# Nanobody edits against an archaeal tryptophan repeat protein

The target is a tryptophan repeat gene family protein from an archaeon, possibly one domain of it: MKFNYKTSMSENFIRENHDKVNWDLICMYQKLSEEFIREFQDKVEWLSVSKFQTLSEVFIREFTNRVKWDRISCYQKLSEEFIREFQDKVDWYYISKYQKLSKDFKIK

The binder is a nanobody, numbered straight along its chain, and it begins as: QVQLVESGGGLVQPGGSLRLSCAASGFTDSINFMGWFRQDPGKEREFVAALIWDIGLTAYADSVKGRFTISRDNAKNTLYLQMNNPKPEDTAVYYCARLKSFKPRLSVSDVQYWGQGTQVTVSS

The two are predicted to dock like this:
């Protein structure tokens, strides 16, 4: 079966076809809720999720060992407090380049 | 042909100051991450300080915070370590290093290139 990944697909349609779809293309082109990603956590492409989906800090914290931290550091909006909490996981080059850090921000 | 050349080492009294320099040359890419490590005889090299060259973000080992300052001069491609209020335990060979990555806690595994080292001796 051939899918058009560049047009919107409902989460119910994706769910009904979960064994037939290309999950990297789903994660790249479709806007997915965090609950849907959680439901399909063993099928989603975590590099694409980390890069292309908008993820809350609560969700990232839940999936610390699944997300790709270089993509999180580059593409997700992170608070300074979250960055300090995960200072051993974030990619500091991408943090320094793409995140809004106050001028008095210090690594502890 | 990458070279890191340290200078400025020597004898300093406790409570004094000393400034180390590291001239960097031979890089074909931009200087991204630089740092200082030090080594006592018979021990492994330990992290002292690091800097992200472009933005000036710094990290320090706990033992030197508030006393040492890492900085750079972009025009001269030179890294500095200002050592204020040195203590006898700061006596070591100090190495300039180019780093593969920047982390709050760095180790020798994070180093891409080493300098030759410069001796710092803090008198008792």
């Amino acid at each position: 079966m051939k899918f058009n990944y560049k047009t919107s697909m409902s989460e119910n349609f994706i769910r009904e076809n979960h064994d037939k779809v290309n999950w990297d293309l789903i994660c790249m082109y479709q806007k997915l809720s965090e609950e849907f990603i959680r439901e399909f956590q063993d099928k989603v492409e975590w590099l694409s999720v980390s890069k292309f989906q908008t993820l809350s800090e609560v969700f990232i914290r839940e999936f610390t060992n699944r997300v790709k931290w270089d993509r999180i550091s580059c593409y997700q909006k992170l608070s300074e407090e979250f960055i300090r909490e995960f200072q051993d996981k974030v990619d500091w080059y991408y943090i320094s380049k793409y995140q809004k850090l106050s001028k008095d921000f210090k690594i502890k | 042909q990458v070279q890191l050349v340290e200078s400025g080492g020597g004898l300093v009294q406790p409570g004094g100051s000393l400034r180390l320099s590291c001239a960097a040359s031979g890089f074909t890419d931009s200087i991204n991450f630089m740092g200082w490590f030090r080594q006592d005889p018979g021990k492994e090299r330990e992290f002292v300080a690091a800097l992200i060259w472009d933005i000036g973000l710094t990290a320090y080992a706990d033992s030197v915070k508030g006393r040492f300052t890492i900085s750079r001069d972009n025009a001269k491609n030179t890294l500095y370590l200002q050592m204020n209020n040195p203590k006898p335990e700061d006596t070591a060979v100090y190495y300039c290093a180019r780093l593969k990555s920047f982390k709050p806690r760095l180790s020798v595994s994070d180093v891409q290139y080493w300098g030759q080292g410069t001796q710092v001796t803090v008198s008792s």

Every pose and every verdict below is computed, one model's opinion of the interface, and none of it is a laboratory measurement.

## 1. D54N/L106A

Problem: Asp54 sits in CDR2 and Leu106 in CDR3, and neither has a lasting contact with the target. The edit turns the first into asparagine, which removes a negative charge, and trims the second to alanine. What can two residues that hardly meet the target change?

Solution: The pair is predicted to be advantageous, and it becomes the baseline. Asn54 now lightly touches the target's Ser96, while Ala106 still touches nothing. Elsewhere in CDR2, the binder's Ile52 settles against the target's Trp92. That added contact between nonpolar surfaces may be part of the gain, though the two edits cannot be separated.

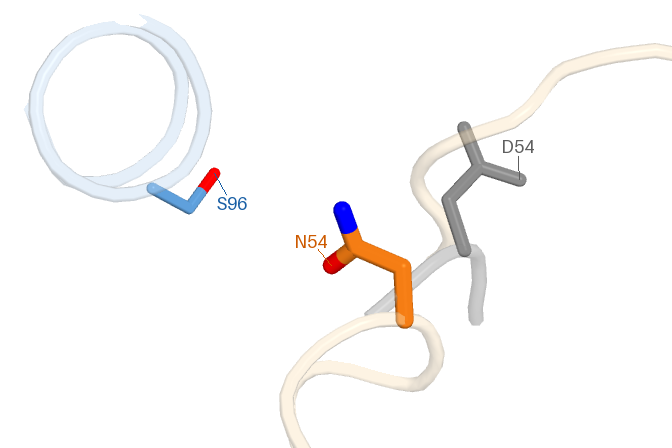
D54N in close-up, with the old side chain in gray, the new one in orange and the target's Ser96 in blue. These views use one predicted model apiece and draw its polar contacts as dashes; only those that persist from model to model count as bonds in the text.

## 2. L57V/S101K

Problem: Leu57, in CDR2, lies against three target residues: Trp92 on the helix, and Phe105 and Ile107 on the loop that follows. Ser101, in CDR3, has no steady partner. The edit shortens the leucine to valine and replaces the serine with a long, charged lysine. Is a smaller side chain at 57 a loss?

Solution: This edit, too, is predicted to be advantageous, so the baseline moves again. Val57 keeps Phe105 and Ile107 but gives up Trp92, and Lys101 finds no target partner. Fewer contacts and a better verdict sit oddly together, and the contacts do not explain it. Valine at least remains nonpolar, as its greasy neighbors would seem to require.

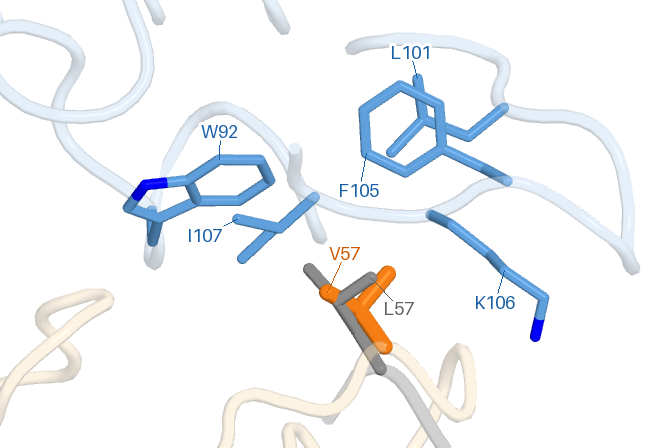
L57V in close-up, beside the target's Trp92, Phe105 and Ile107.

## 3. N54S/I55H

Problem: Two neighbors in CDR2 change. Asn54 brushes the target's Ser96, and Ile55 rests firmly on that same serine. Serine replaces the first and histidine the second. Can a side chain able to hydrogen-bond do the work of a greasy one here?

Solution: The model judges this pair severely damaging, and the baseline stays. Ser54 loses its light touch. His55 still lies on Ser96 and its side chain even adds a hydrogen bond to that residue's backbone. The extra bond evidently does not compensate; a likely reason is that histidine is more polar than the isoleucine it replaces.

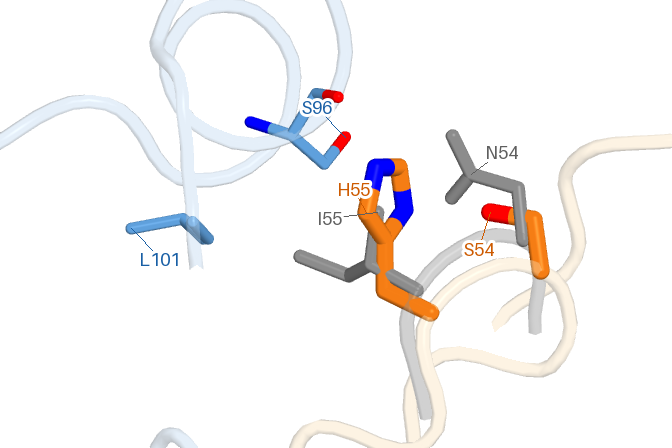
I55H and N54S in close-up, near the target's Ser96 and Leu101.

## 4. F33A/F102W

Problem: Phe33, in CDR1, packs against the target's Tyr93. Phe102, in CDR3, packs against Trp92 and Ile107. The edit cuts Phe33 down to alanine and enlarges Phe102 to tryptophan. Does a larger aromatic ring in one loop make up for a missing ring in another?

Solution: Heavy damage is predicted, and the baseline is kept. The model no longer settles on a way for the two proteins to fit together, so no new contacts can be read. Alanine has no ring to set against Tyr93, which may contribute, but the trial cannot say which of the two edits matters more.

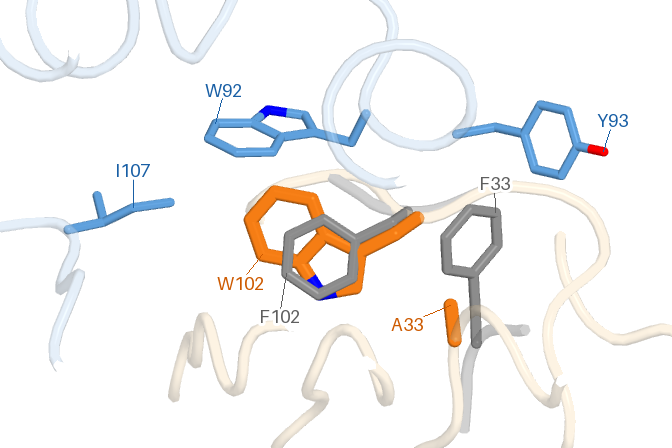
F102W and F33A in close-up, with the target's Trp92, Tyr93 and Ile107.

## 5. T58I/F102R

Problem: Thr58, in CDR2, lightly touches the target's Ile107, and Phe102 lies between Trp92 and Ile107. Isoleucine replaces the threonine, adding nonpolar surface, while arginine replaces the phenylalanine, adding length and positive charge. How does a charged side chain fare between a tryptophan and an isoleucine?

Solution: Poorly: the edit is predicted to be badly damaging, and the baseline does not move. Again the model offers no trustworthy arrangement of the complex. One plausible reason is that arginine's charge suits a greasy spot less well than a neutral phenyl ring does. What T58I does alone remains unknown.

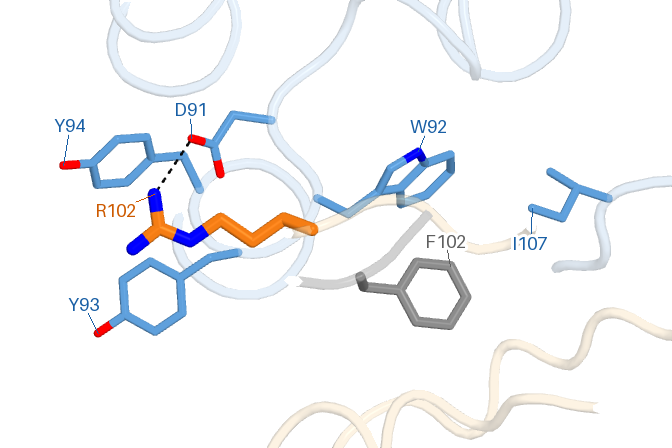
F102R in close-up, around the target's Trp92 and Ile107.

## 6. I55T/V57L

Problem: Both edits fall in CDR2. Ile55 packs on the target's Ser96, and Val57 on Phe105 and Ile107. Threonine, about as bulky as valine but carrying a hydroxyl, takes position 55, and leucine returns to position 57. Does the combination collect more contacts, and does that help?

Solution: It does collect more, yet it is predicted to be damaging, by a plain rather than a large margin. The baseline stands. Thr55 keeps Ser96 and hydrogen-bonds to it. Leu57 reaches Trp92, Ser96 and Ile107 but leaves Phe105. Ile52 adds Tyr93, and Pro104 exchanges Gln87 for Trp92. The contact list does not account for the verdict, though threonine's lower greasiness may play a part.

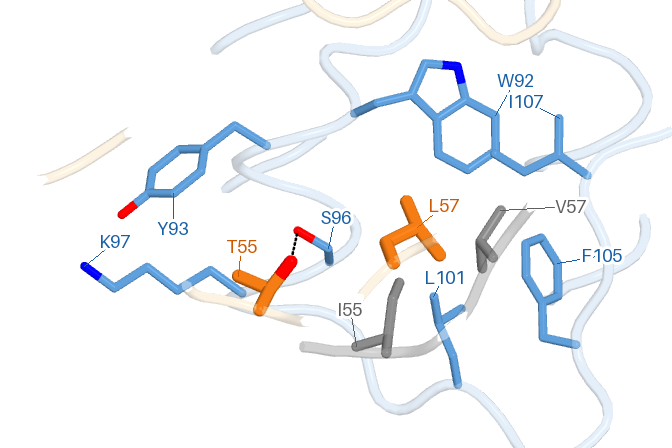
V57L and I55T in close-up, among the target's Trp92, Ser96, Phe105 and Ile107.

## 7. N54Y/F102L

Problem: Asn54 only grazes the target's Ser96, whereas Phe102 packs on Trp92 and Ile107. Tyrosine, large and aromatic, replaces the asparagine. Leucine, greasy but without a ring, replaces the phenylalanine. Is nonpolar character enough at position 102?

Solution: The predicted effect is strongly damaging, and the baseline is unchanged. Once more the model cannot commit to a bound arrangement. Leucine keeps the greasiness but loses the flat aromatic face, which may matter beside a tryptophan. The bulky Tyr54 could equally be at fault, since the two arrive together.

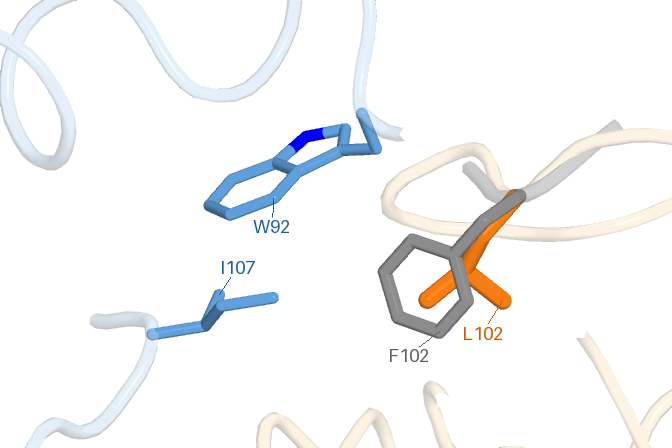
F102L in close-up, laid onto the earlier design's pose beside the target's Trp92 and Ile107.

## 8. I52F/I55T/A59E

Problem: Three CDR2 residues change at once. Ile52 packs on the target's Trp92, Ile55 packs on Ser96, and Ala59 makes slight contact with Ile107. They become phenylalanine, threonine and glutamate. Can this loop absorb more bulk, more polarity and a negative charge together?

Solution: Apparently not, for the trio is predicted to be highly damaging and the baseline remains. No dependable pose comes out, so the new side chains cannot be assigned partners. Glutamate's charge near the nonpolar Ile107 is one possible cause among three, and nothing here singles it out.

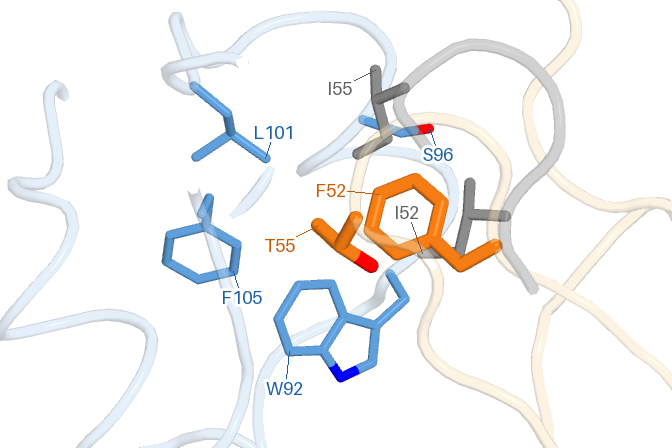
I52F and I55T in close-up, with the target's Trp92 and Ser96.

## 9. N32D/N54Q

Problem: Asn32, in CDR1, has no lasting target contact, and Asn54, in CDR2, lightly meets Ser96. The edit gives position 32 a negative charge through aspartate and lengthens position 54 by one carbon through glutamine. Are such modest changes felt at the edge of the interface?

Solution: They are, and the result is predicted to be damaging, though not drastically so. The baseline holds. Asp32 now grazes Tyr93, and Gln54 grazes Lys97 instead of Ser96. These are weak contacts exchanged for weak contacts, and they leave the poorer verdict unexplained.

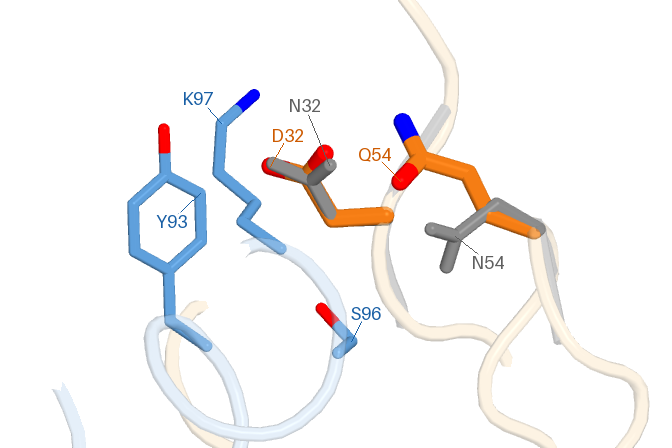
N32D and N54Q in close-up, near the target's Tyr93, Ser96 and Lys97.

## 10. V57T/A59F

Problem: Val57 lies on the target's Phe105 and Ile107, and Ala59 lightly touches Ile107. Threonine keeps nearly the shape of valine but brings a hydroxyl, while phenylalanine puts a large ring where a single methyl group was. Who ends up holding Ile107?

Solution: Phe59 does, and it adds Trp92 as well, yet the edit is predicted to be damaging to a moderate degree, and the baseline stays. Thr57 retains only Phe105. In CDR3, both Phe102 and Pro104 lose their hold on Ile107. The large new ring may be displacing contacts that several residues used to share.

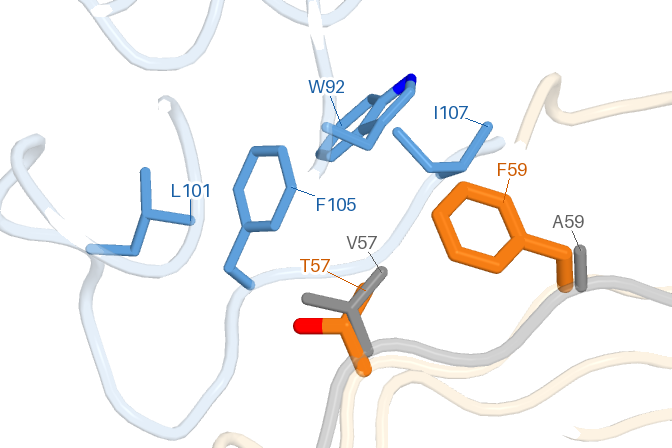
V57T and A59F in close-up, around the target's Trp92, Phe105 and Ile107.

## 11. F33M/I55V

Problem: Phe33 packs on the target's Tyr93, and Ile55 on Ser96. Methionine replaces the first, staying nonpolar but losing the ring. Valine replaces the second, shorter by one carbon. Do close nonpolar stand-ins serve as well?

Solution: The pair is predicted to be gravely damaging, and the baseline does not change. The model finds no convincing placement for the binder. Methionine's flexible chain may be a poor replacement for a rigid ring against Tyr93, but the valine changes at the same time, so the blame cannot be divided.

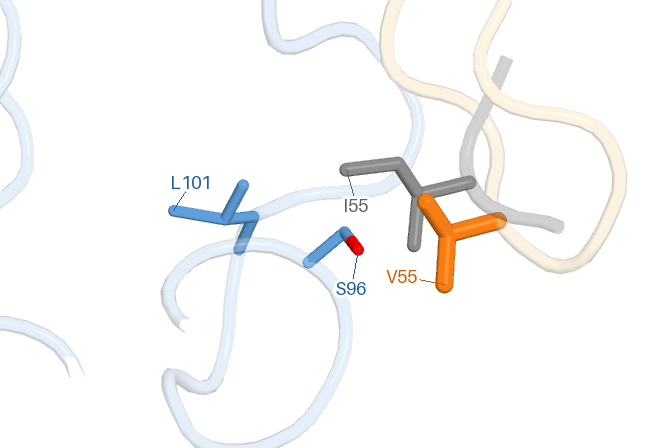
I55V in close-up, with the target's Ser96 and Leu101.

## 12. S30D/M34L/K103R

Problem: None of these three has a steady target contact: Ser30 and Met34 in CDR1, Lys103 in CDR3. Aspartate gives position 30 a negative charge. Leucine for methionine and arginine for lysine are both conservative. Is there anything to win where nothing touches?

Solution: There is: the trio is predicted to be advantageous and becomes the baseline. Asp30 comes into light contact with the target's Lys97, and its neighbor Ile31 now packs on Ser96. Leu34 and Arg103 still meet nothing. The attraction between aspartate and lysine, opposite in charge, is a reasonable explanation, although the other two edits may share the credit.

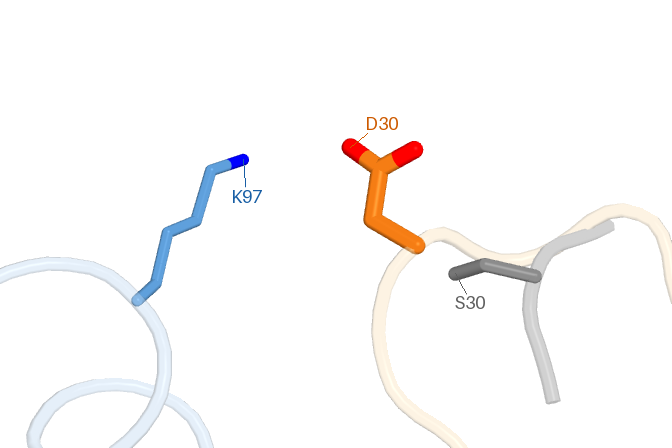
S30D in close-up, with the target's Lys97.

## 13. K101I/S107R

Problem: Both positions are in CDR3 and both are without a steady target partner. Isoleucine replaces Lys101, removing a positive charge, and arginine replaces Ser107, adding one. Can a loop that is not touching the target at these points still influence the binding?

Solution: It seems so, since the edit is predicted to be advantageous, and the baseline advances. Ile101 and Arg107 themselves contact nothing. The change shows up in CDR1, where Asp30 now hydrogen-bonds to Tyr93 and forms a salt bridge with Lys97. The effect must be indirect, and the contacts do not reveal how it travels.

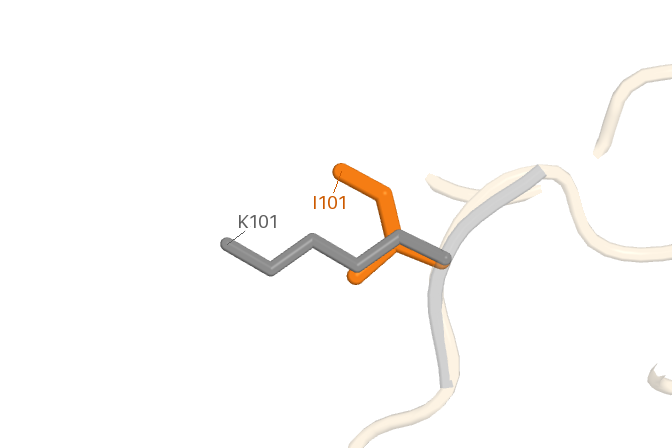
K101I in close-up, with no target residue near enough to be drawn.

## 14. I55F/F102Y/P104A

Problem: Three contact residues change. Ile55 packs on the target's Ser96, Phe102 on Trp92 and Ile107, and Pro104 on Gln87 and Ile107. They become phenylalanine, tyrosine and alanine. Tyrosine is phenylalanine plus one hydroxyl, so how much can that group matter?

Solution: The trio is predicted to be profoundly damaging, and the baseline is retained. The model gives no reliable pose. The added hydroxyl may sit badly in greasy surroundings, but a bulkier residue 55 and a smaller residue 104 came with it, and this trial cannot tell them apart.

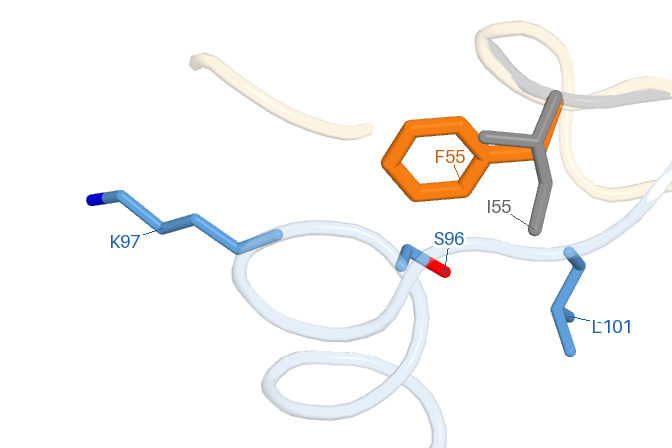
I55F in close-up, laid onto the earlier design's pose near the target's Ser96, Lys97 and Leu101.

## 15. V57I/P104L

Problem: Val57 packs on the target's Phe105 and Ile107, and Pro104 on Gln87 and Ile107. Isoleucine is valine with one more carbon. Leucine is larger and more flexible than proline. Does extra nonpolar surface at both positions pay?

Solution: In contacts, yes; in the verdict, no. The pair is predicted to be very damaging, and the baseline stays. Ile57 keeps its partners and adds Trp92, while Leu104 keeps its own and adds Asp88. Since nothing listed is lost, the contacts offer no explanation. Proline's stiffness may help hold CDR3 in shape, which leucine would not do.

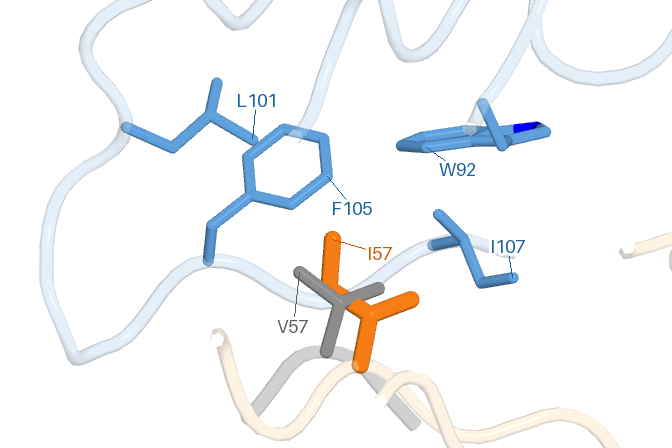
V57I in close-up, against the target's Trp92, Phe105 and Ile107.

## 16. F33I/I55L

Problem: Phe33 packs on the target's Tyr93, and Ile55 on Ser96. Isoleucine takes over at 33, greasy but not aromatic. Leucine takes over at 55, with the same atoms as isoleucine but a different branching. Is shape important when polarity barely changes?

Solution: The prediction is of extreme damage, and the baseline is untouched. No believable arrangement emerges. As the polarity is almost the same, the loss of the aromatic ring at 33 is a fair suspect, with the altered branching at 55 as another.

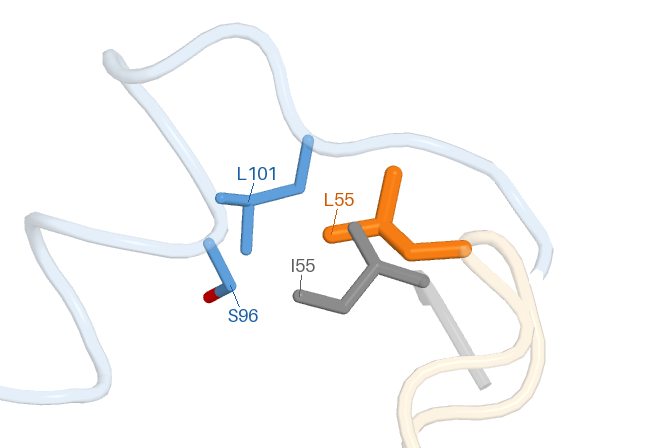
I55L in close-up, with the target's Ser96 and Leu101.

## 17. D30Y/I55V

Problem: Asp30 hydrogen-bonds to the target's Tyr93, packs on it, and pairs in a salt bridge with Lys97. Ile55 packs on Ser96. Tyrosine replaces the aspartate, and valine the isoleucine. Can an aromatic residue take over from a charged one?

Solution: Here the edit is predicted to be seriously damaging, and the baseline remains. Tyr30 finds no steady partner, while Val55 stays on Ser96. Val57 gains Trp92, and Thr58 makes a backbone-to-backbone hydrogen bond with Ile107, but these do not rescue the verdict. Tyrosine is neutral and cannot replace the salt bridge, the likeliest reason.

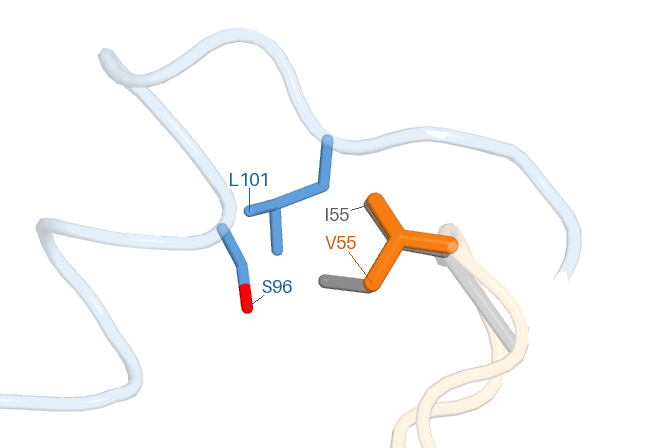
I55V in close-up, with the target's Ser96 and Leu101.

## 18. D30Q/I31L/F33Y

Problem: Three CDR1 residues change. Asp30 holds Tyr93 and Lys97, Ile31 packs on Tyr93 and Ser96, and Phe33 packs on Tyr93. Glutamine, leucine and tyrosine replace them, each resembling the original in some way. Is resemblance sufficient?

Solution: The model says no: the trio is predicted to be acutely damaging, and the baseline is kept. Gln30 and Leu31 lose all steady contact, and Tyr33 only skims Trp92 and Tyr93. Glutamine is polar but uncharged, so it cannot pair with Lys97 as aspartate does, which probably accounts for part of the loss.

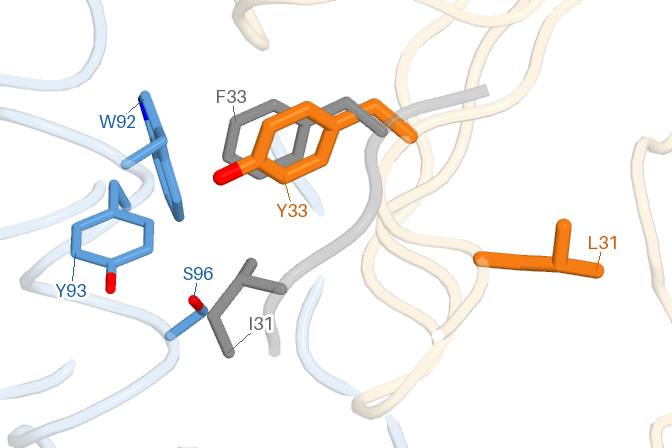
F33Y and I31L in close-up, near the target's Trp92, Tyr93 and Ser96.

## 19. V57W/F102Y

Problem: Val57 packs on the target's Phe105 and Ile107, and Phe102 on Trp92 and Ile107. Tryptophan, the largest side chain, replaces the small valine, and tyrosine replaces the phenylalanine. Is there room for that much more?

Solution: Probably not. The pair is predicted to be intensely damaging, the baseline stands, and the model again fails to place the binder with any certainty. Tryptophan's size is a natural suspect beside Phe105 and Ile107, though the hydroxyl at 102 arrives with it.

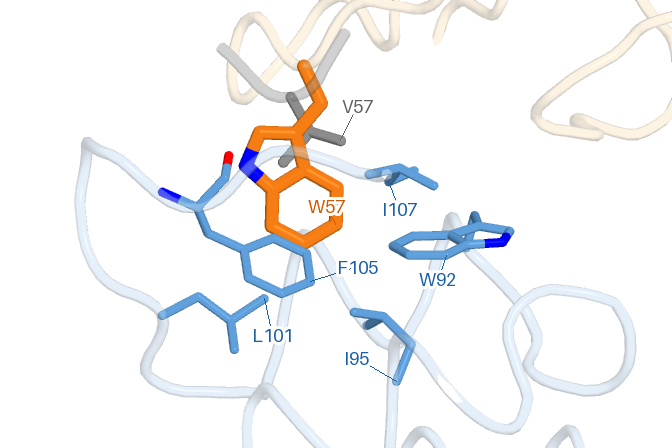
V57W in close-up, beside the target's Trp92, Phe105 and Ile107.

## What this target wants from a binder

The best design overall is the one from trial 13, predicted to be far better than the start: QVQLVESGGGLVQPGGSLRLSCAASGFTDDINFLGWFRQDPGKEREFVAALIWNIGVTAYADSVKGRFTISRDNAKNTLYLQMNNPKPEDTAVYYCARLKIFRPRARVSDVQYWGQGTQVTVSS

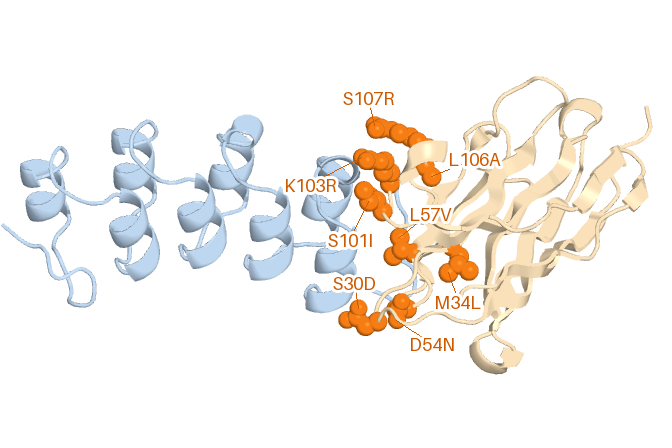
The whole final complex, with the target in pale blue, the binder in pale orange and the side chains that differ from the start as orange spheres.

The predictions favor a mostly nonpolar binding surface with one well-placed charge. In CDR3, phenylalanine at 102 belongs against the target's Trp92 and Ile107: tryptophan, tyrosine, leucine and arginine all fare far worse, though always alongside other edits. Proline at 104, touching Gln87 and Ile107, is also best kept, on thinner evidence.

In CDR1, position 33 favors phenylalanine against Tyr93; alanine, methionine, isoleucine and tyrosine all come in losing combinations. Position 30 favors aspartate, which can pair with Lys97, where neutral tyrosine and glutamine lose that contact.

In CDR2, isoleucine at 55 suits Ser96 better than any replacement tried, polar or greasy, and isoleucine at 52 rests on Trp92. Position 57 favors a compact valine near Phe105 and Ile107. Larger side chains there can gain contacts and still lose, again in mixed company.

What to avoid, then, is polarity or charge in the greasy center, added bulk in CDR2, and the assumption that more contacts mean a better design. Residues that never touch the target deserve attention too: edits at 101 and 107 accompany a stronger modelled grip by Asp30, for reasons the contacts leave open.